# Designing a minibinder against DUF465 domain-containing protein

Target sequence: MNAPSDLSMKNDDVLRVELEVFRREHRDLDEAIHALAEKGTGDQLTLQRWKKRKLRLKDLIAQIEDRLTPDITA

Starting binder sequence: MAGFERYLSRNHKIIARMTGDAERARRTIRTLGESIRRLMEKEPGSPEEKERYAQEIASDFFARFMEREAEEAAANQ

Folding the sequences together gives this model.
Amino acid sequence: MNAPSDLSMKNDDVLRVELEVFRREHRDLDEAIHALAEKGTGDQLTLQRWKKRKLRLKDLIAQIEDRLTPDITA
Amino acid sequence: MAGFERYLSRNHKIIARMTGDAERARRTIRTLGESIRRLMEKEPGSPEEKERYAQEIASDFFARFMEREAEEAAANQ
């Protein structure tokens, strides 16, 4: 490895990968929630669990975005 | 990157068990692999060096993923 003497570059790479994964998961979950709710026959407990996870993903995404751009608050 | 892809495939089952959602685990692994492959295209180094870096990033991803899942479980009791 070209051992980057900069551990922050590796950390940023991990954070960027995480961000892509979480954004994709949030989108996929949003679509799944919408589809289940539209059927009207969905498991109410499952629907509530998915909505809770969607909110958690939104929070995680915001935290990662803030770490990648800490000086940008808007 | 055959070793990296085998590593991702093995961790698929672990994520599915922890989350209770096999489809989520599959999508997570797929997106993770795609993201890391794109990153490795721009990295300098031999194929062996890239393979090692890719596995390091994936390992760190899973470590952080597991930490977050454990924290969430503890908060929910």

All structures and changes in binding described here came from computation, and none was measured experimentally.

## Helix 3 and the central hydrophobic patch

The first variant, R52->M + Y53->D, had far weaker predicted binding than the starting design, which remained the reference for comparisons and further swaps. In binder helix 3, Y53 had hydrogen-bonded to target D13, whereas R52 had no lasting partner. An aspartate facing D13 would probably be repelled, although the variant could not be placed on the target reliably enough to check.

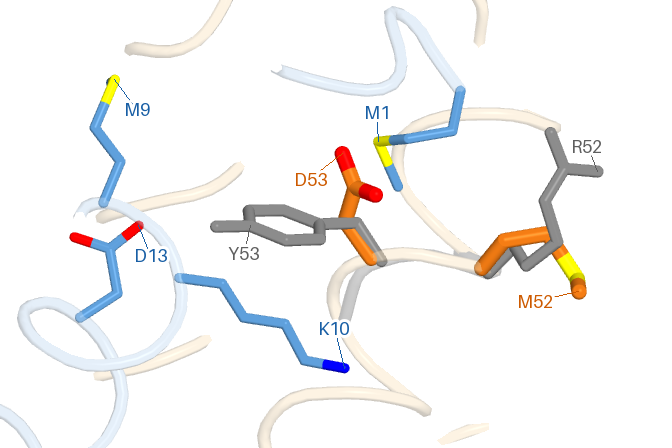
Y53->D and R52->M are overlaid on the reference pose near target M9, K10 and D13, with old side chains gray, new ones orange and target residues blue. Here and below, any dashes link polar atoms that lie close in one sampled model; the discussion ignores those that don't recur across predictions.

Predicted binding was also far weaker with I57->L + D60->P + F61->Y + R64->P, and no dependable complex emerged. Binder I57, D60 and R64 had surrounded target V14, with D60 also bridging to target K10, while binder F61 had covered target E18 and V21. Proline interrupts helical hydrogen bonding, so the two prolines probably distorted helix 3 and masked any effect of the milder swaps.

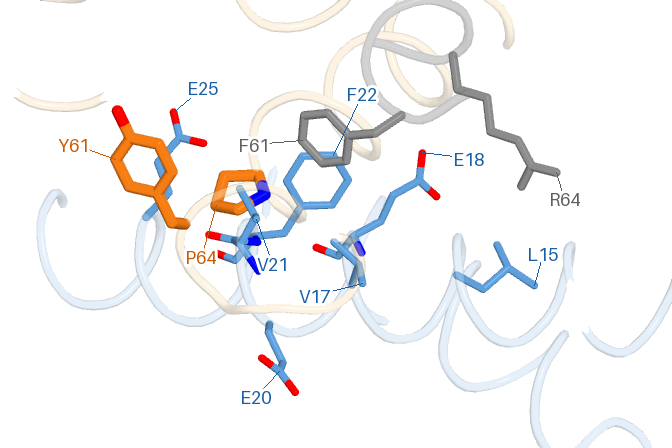
F61->Y and R64->P are superimposed on the reference pose beside target V17, E18 and V21.

R38->N + I57->K + D60->Y made predicted binding much weaker and left the binding geometry uncertain. The swaps removed the charges that had paired binder R38, in helix 2, with target E20 and binder D60 with target K10. They also put a lysine where binder I57 had met target V14, a nonpolar setting likely to disfavor a charge.

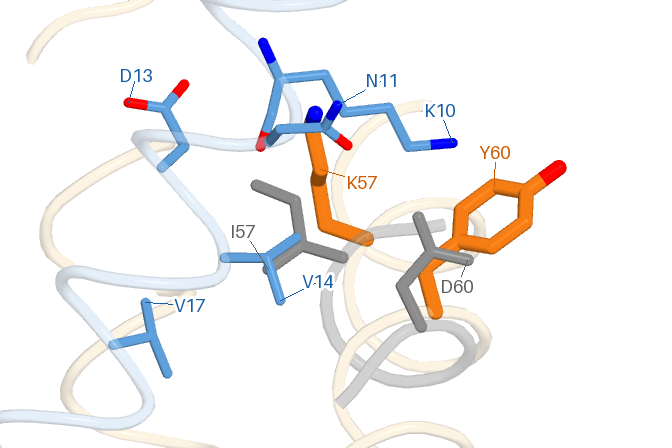
D60->Y and I57->K appear on the reference pose with target K10, D13 and V14.

With L32->K + R52->A + F61->H, predicted binding was again far weaker, and the binder found no convincing placement. Its L32, in helix 2, had grazed target V17 and V21, and its F61 had rested against target E18 and V21. Bringing a charged lysine and a polar histidine to these valines plausibly spoiled a hydrophobic patch.

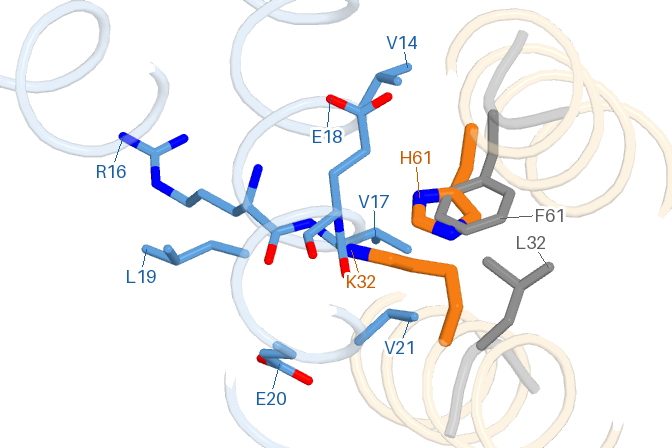
F61->H and L32->K are laid over the reference pose near target V17, E18 and V21.

## The near end of helix 2 and its helix 3 neighbors

R24->K + R27->E + T28->W gave weaker predicted binding. Binder R24 had formed a salt bridge with target E25, but K24 paired with target D28 instead. Binder E27 found target R24 while lying close to D28, formerly its position's partner and now a like charge. Binder W28 leaned on target E25 and hydrogen-bonded to D28, where threonine had only brushed V21. Farther away, binder R68 switched its salt bridge from target E18 to E25. The new pairings apparently did not repay those lost.

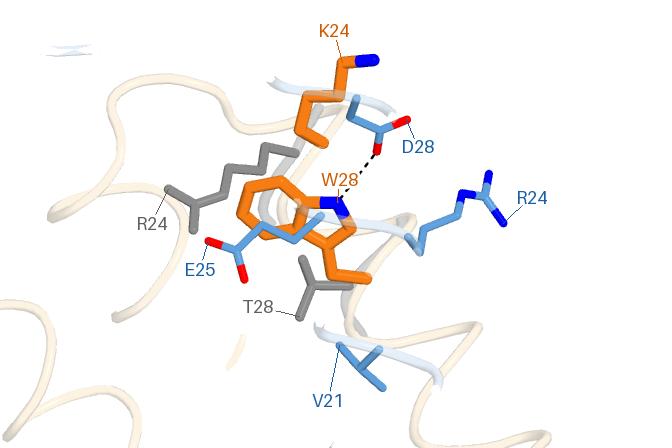
R24->K and T28->W are shown near target R24, E25 and D28, with the old binder overlaid on the new pose.

The variant R27->W + E49->Y + E56->W + R64->M was predicted to bind far more weakly, with no trustworthy bound structure. It gave up the salt bridge from binder R27 to target D28 and replaced binder R64, which had lain along target V14 and E18. Binder E49 and E56 had made little or no contact, making the lost arginines plausible, though unproven, causes.

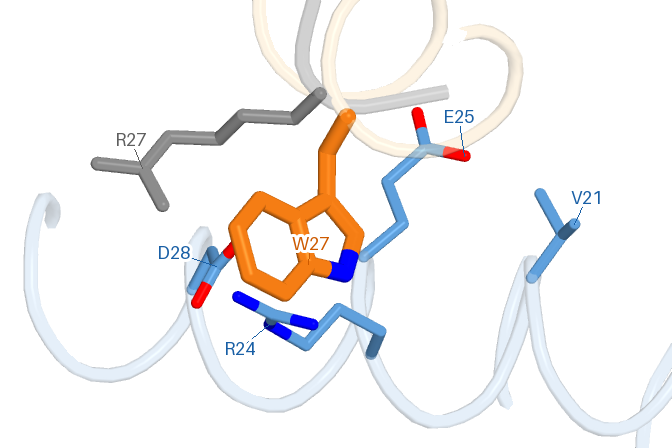
R27->W is set on the reference pose beside target R24, E25 and D28.

Far weaker predicted binding also followed R24->D + I57->V + F61->N, whose position on the target was unresolved. Binder residue 24 now carried the same charge as its former partner, target E25. In helix 3, the smaller valine and polar asparagine offered less nonpolar surface to target V14 and V21. Any of these changes could have contributed.

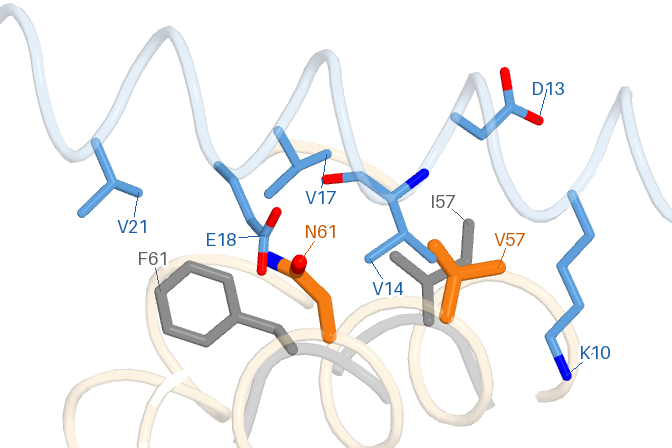
F61->N and I57->V are mapped onto the reference pose with target V14, V17, E18 and V21.

## The far end of helix 2 and the loop

S35->A + L39->I left predicted binding about the same, and the starting design stayed the reference. Binder A35 still lay against target V17 and E20 but lacked the serine's hydrogen bond to E20, while binder I39 met target D13 as leucine had. Binder I57 gained contact with target V17. The hydrogen bond thus seemed dispensable or easily offset.

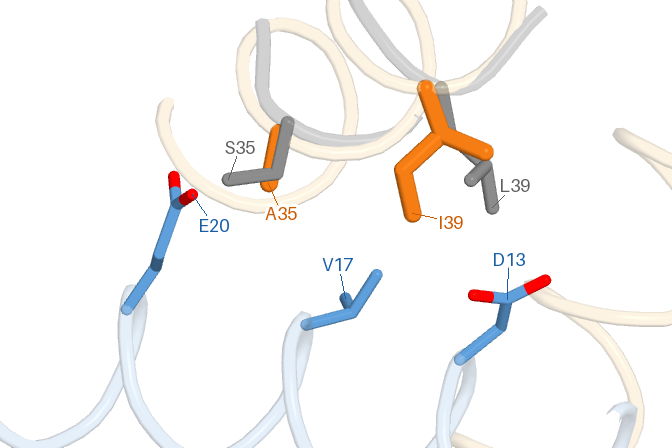
S35->A and L39->I are shown with target D13, V17 and E20.

L32->A + L39->I + E43->R made predicted binding stronger, and this variant became the reference. In the binder's loop, E43 had sat near the like charge of target D13, whereas R43 made glancing contact with target M9 and D13. Binder A32 and I39 kept their predecessors' partners, and binder T31, Y53 and I57 gained packing against target E20, D13 and K10, respectively. Relief of charge repulsion was a likely explanation, but no variant isolated it.

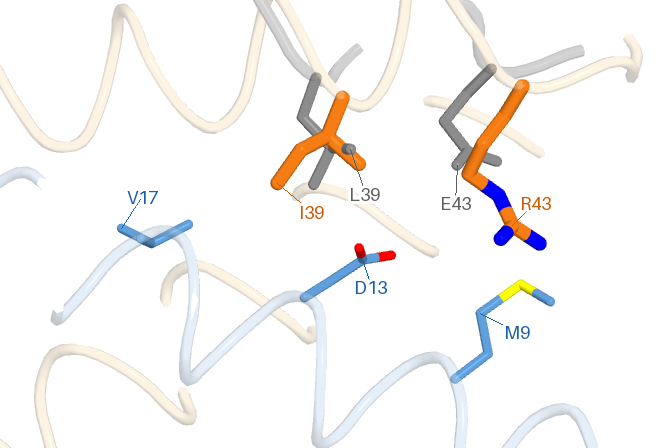
L39->I and E43->R appear beside target M9, D13 and V17.

## The charged rim

Predicted binding was essentially unchanged by R10->E + E56->S, so the pair was not retained. Binder position 10, in helix 1, had no regular partner in either form. Binder S56 hydrogen-bonded to target K10, which glutamate had only skimmed, but the recently gained packing of binder Y53 and I57 disappeared, perhaps canceling any benefit.

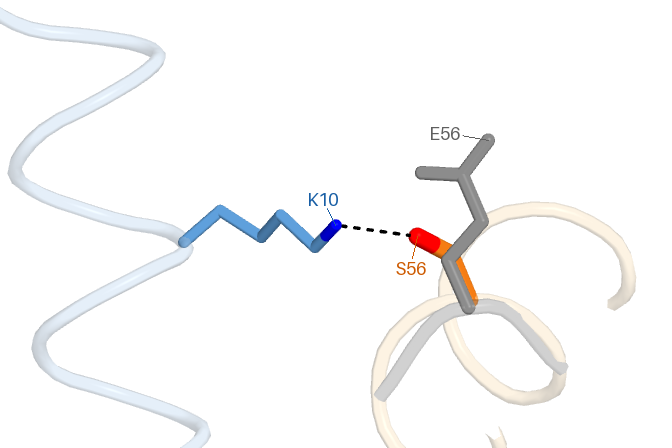
E56->S is shown next to target K10.

E34->R + S35->D + E71->V likewise made little difference to predicted binding and was set aside. Binder positions 34 and 71 did not engage the target before or after. Binder D35 lost the serine's contact with target V17 and its hydrogen bond to target E20, and now pressed a like charge against that glutamate. The contacts did not explain why this was tolerated.

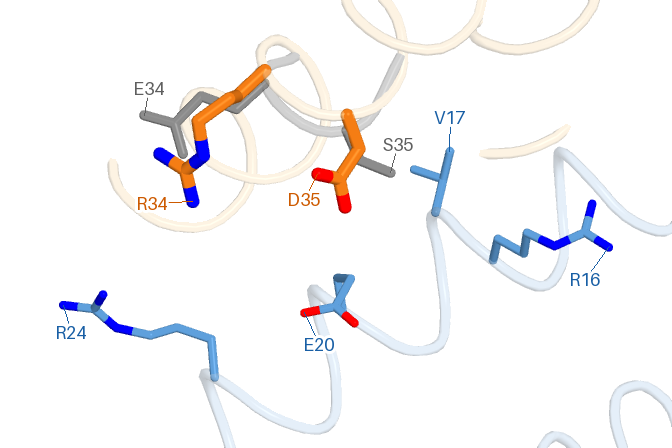
S35->D and E34->R are drawn with target R16, V17, E20 and R24.

For E69->Q + E72->Q, predicted binding stayed level and the reference stood. Both glutamates, late in binder helix 3, lost their salt bridges to target R53, and binder Q72 scarcely reached target R56. Removing E69 also ended a like-charge approach to target E25. These effects may have balanced, or the peripheral bridges may have been worth little.

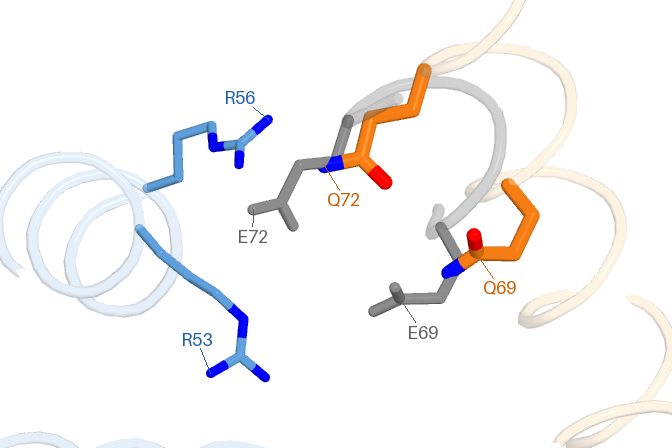
E72->Q and E69->Q are shown with target R53 and R56.

E56->R + D60->S produced no clear change in predicted binding and was not adopted. Binder S60 stayed against target V14 but lost the salt bridge to target K10, and binder I57 also lost touch with that lysine. Binder R56 only grazed target L7. The charge at position 60 therefore appeared nonessential here.

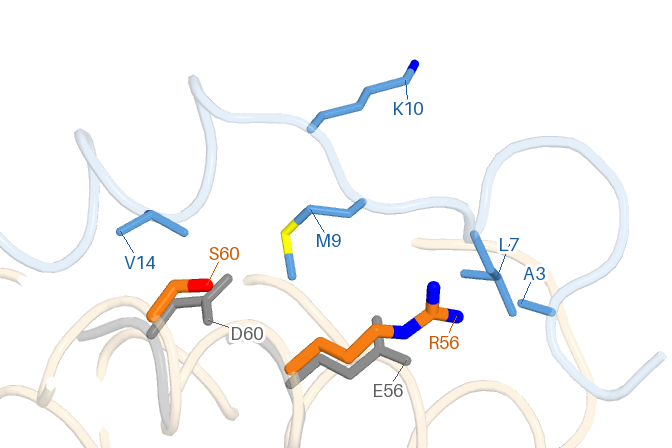
D60->S and E56->R appear near target L7, K10 and V14.

## The central patch and its flanks

P44->S + E56->S + F61->W + A73->R gave stronger predicted binding, and all four swaps entered the reference. Binder W61 covered target V17, E18 and V21 as phenylalanine had, but with a larger ring system, and binder S56 again hydrogen-bonded to target K10. Binder positions 44, in the loop, and 73, in helix 3, made no persistent contact. Since S56 had earlier appeared in a neutral variant, fuller coverage of the valines was an attractive explanation, though not one tested alone.

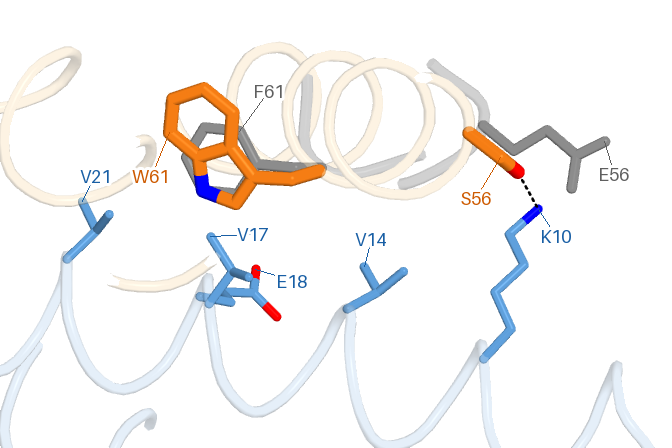
F61->W and E56->S are shown with target K10, V17, E18 and V21.

With T28->I + S35->A, predicted binding grew stronger again, and the pair was carried forward. In helix 2, binder I28 settled against target V21 and E25, which threonine had hardly reached, while binder A35 maintained contact with target V17 and E20. Binder R43 now rested on target M9, although it also neared the like charge of target R16. Alanine at 35 had previously been part of a neutral variant, hinting that the isoleucine helped by extending the hydrophobic patch.

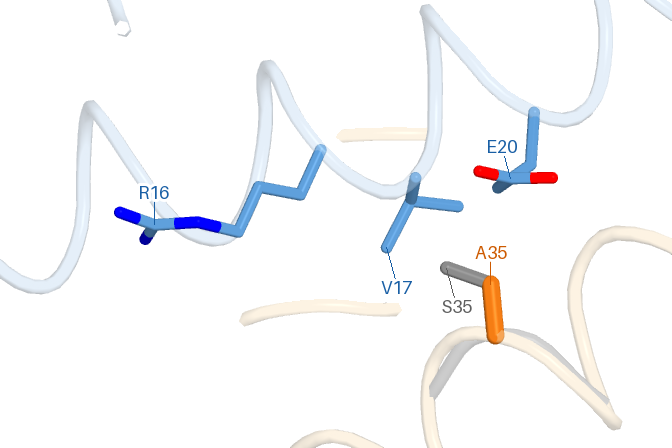
S35->A is drawn beside target R16, V17 and E20.

I39->L + R43->K + W61->F + E67->A led to weaker predicted binding and was discarded. Binder K43 preserved the salt bridge that R43 had by then formed with target D13, but lost contact with target M9. Binder L39 and F61 kept the same partners, and position 67 had none. Elsewhere, binder R64 gained packing against target V14 and binder E72 lost it against target R53. Smaller side chains at 43 and 61 may have buried less surface.

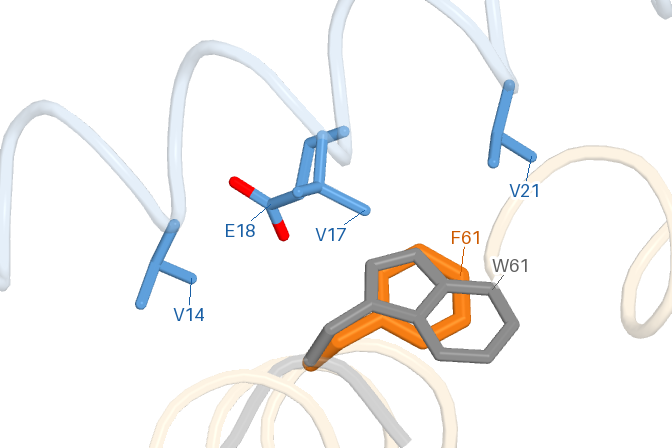
W61->F is shown against target V14, V17, E18 and V21.

Predicted binding was far weaker for R24->P + I39->Y + W61->V + N76->D. Binder P24 lost the salt bridge to target E25, binder V61 touched target V14 and V17 but no longer E18 or V21, and binder R43 left target M9. There were gains as well: binder Y39 moved from target D13 to R16 and V17 and hydrogen-bonded to E20, while binder D76 bridged to target K52. These apparently could not offset the losses or any strain that proline placed on helix 2.

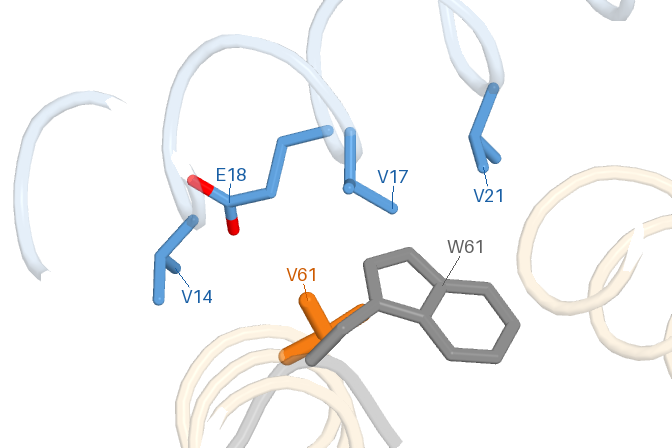
W61->V appears with target V14, V17, E18 and V21.

A32->W + S56->E + I57->Q + E69->W resulted in much weaker predicted binding and no credible bound arrangement. Binder I57 had nestled among target K10, D13 and V14, a site probably ill-suited to polar glutamine, and tryptophan at binder position 32 may have crowded target V17 and V21. The swaps also replaced the serine bonded to target K10 and a glutamate paired with target R53, so the cause could not be narrowed down.

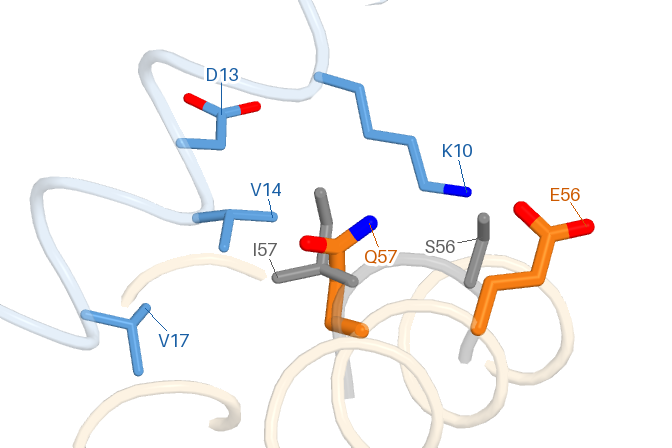
I57->Q and S56->E are shown near target K10, D13, V14 and V17.

## The interface as a whole

The best design was the reference reached with T28->I + S35->A, and its predicted binding was far stronger than that of the start. Altogether it carried T28->I + L32->A + S35->A + L39->I + E43->R + P44->S + E56->S + F61->W + A73->R, and its interface was modelled with confidence.

Final binder sequence: MAGFERYLSRNHKIIARMTGDAERARRIIRTAGEAIRRIMEKRSGSPEEKERYAQSIASDWFARFMEREAEERAANQ

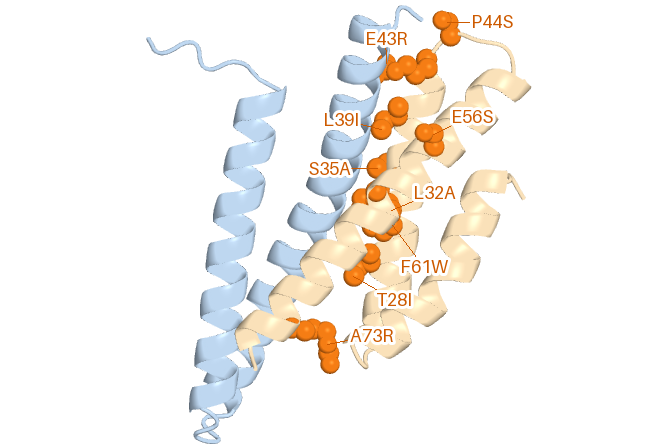
The final complex is shown with the target in pale blue, the binder in pale orange and side chains that differ from the start as orange spheres.

The predictions favored a binder that covered the target's V14, V17 and V21 with nonpolar side chains from helices 2 and 3. This meant a large aromatic at binder position 61, preferably tryptophan, isoleucines at 28, 36 and 57, and room for small residues at 32 and 35. Around target D13, they favored binder Y53 as a hydrogen-bond donor, an aliphatic residue at 39 and arginine at 43, which also reached target M9.

Along the target's acidic edge, the favored design retained binder R24 facing target E25, binder R27 facing target D28, and binder R64 and R68 facing target E18. The salt bridges made by binder D60, E69 and E72 appeared more expendable.

Because swaps always came in groups, the cautions remained inferences. The predictions disfavored variants with charged or polar residues at binder positions 57 and 61, a small residue at 61, lysine or tryptophan at 32, acids facing target D13, E25 or D28, or prolines in the contacting helices.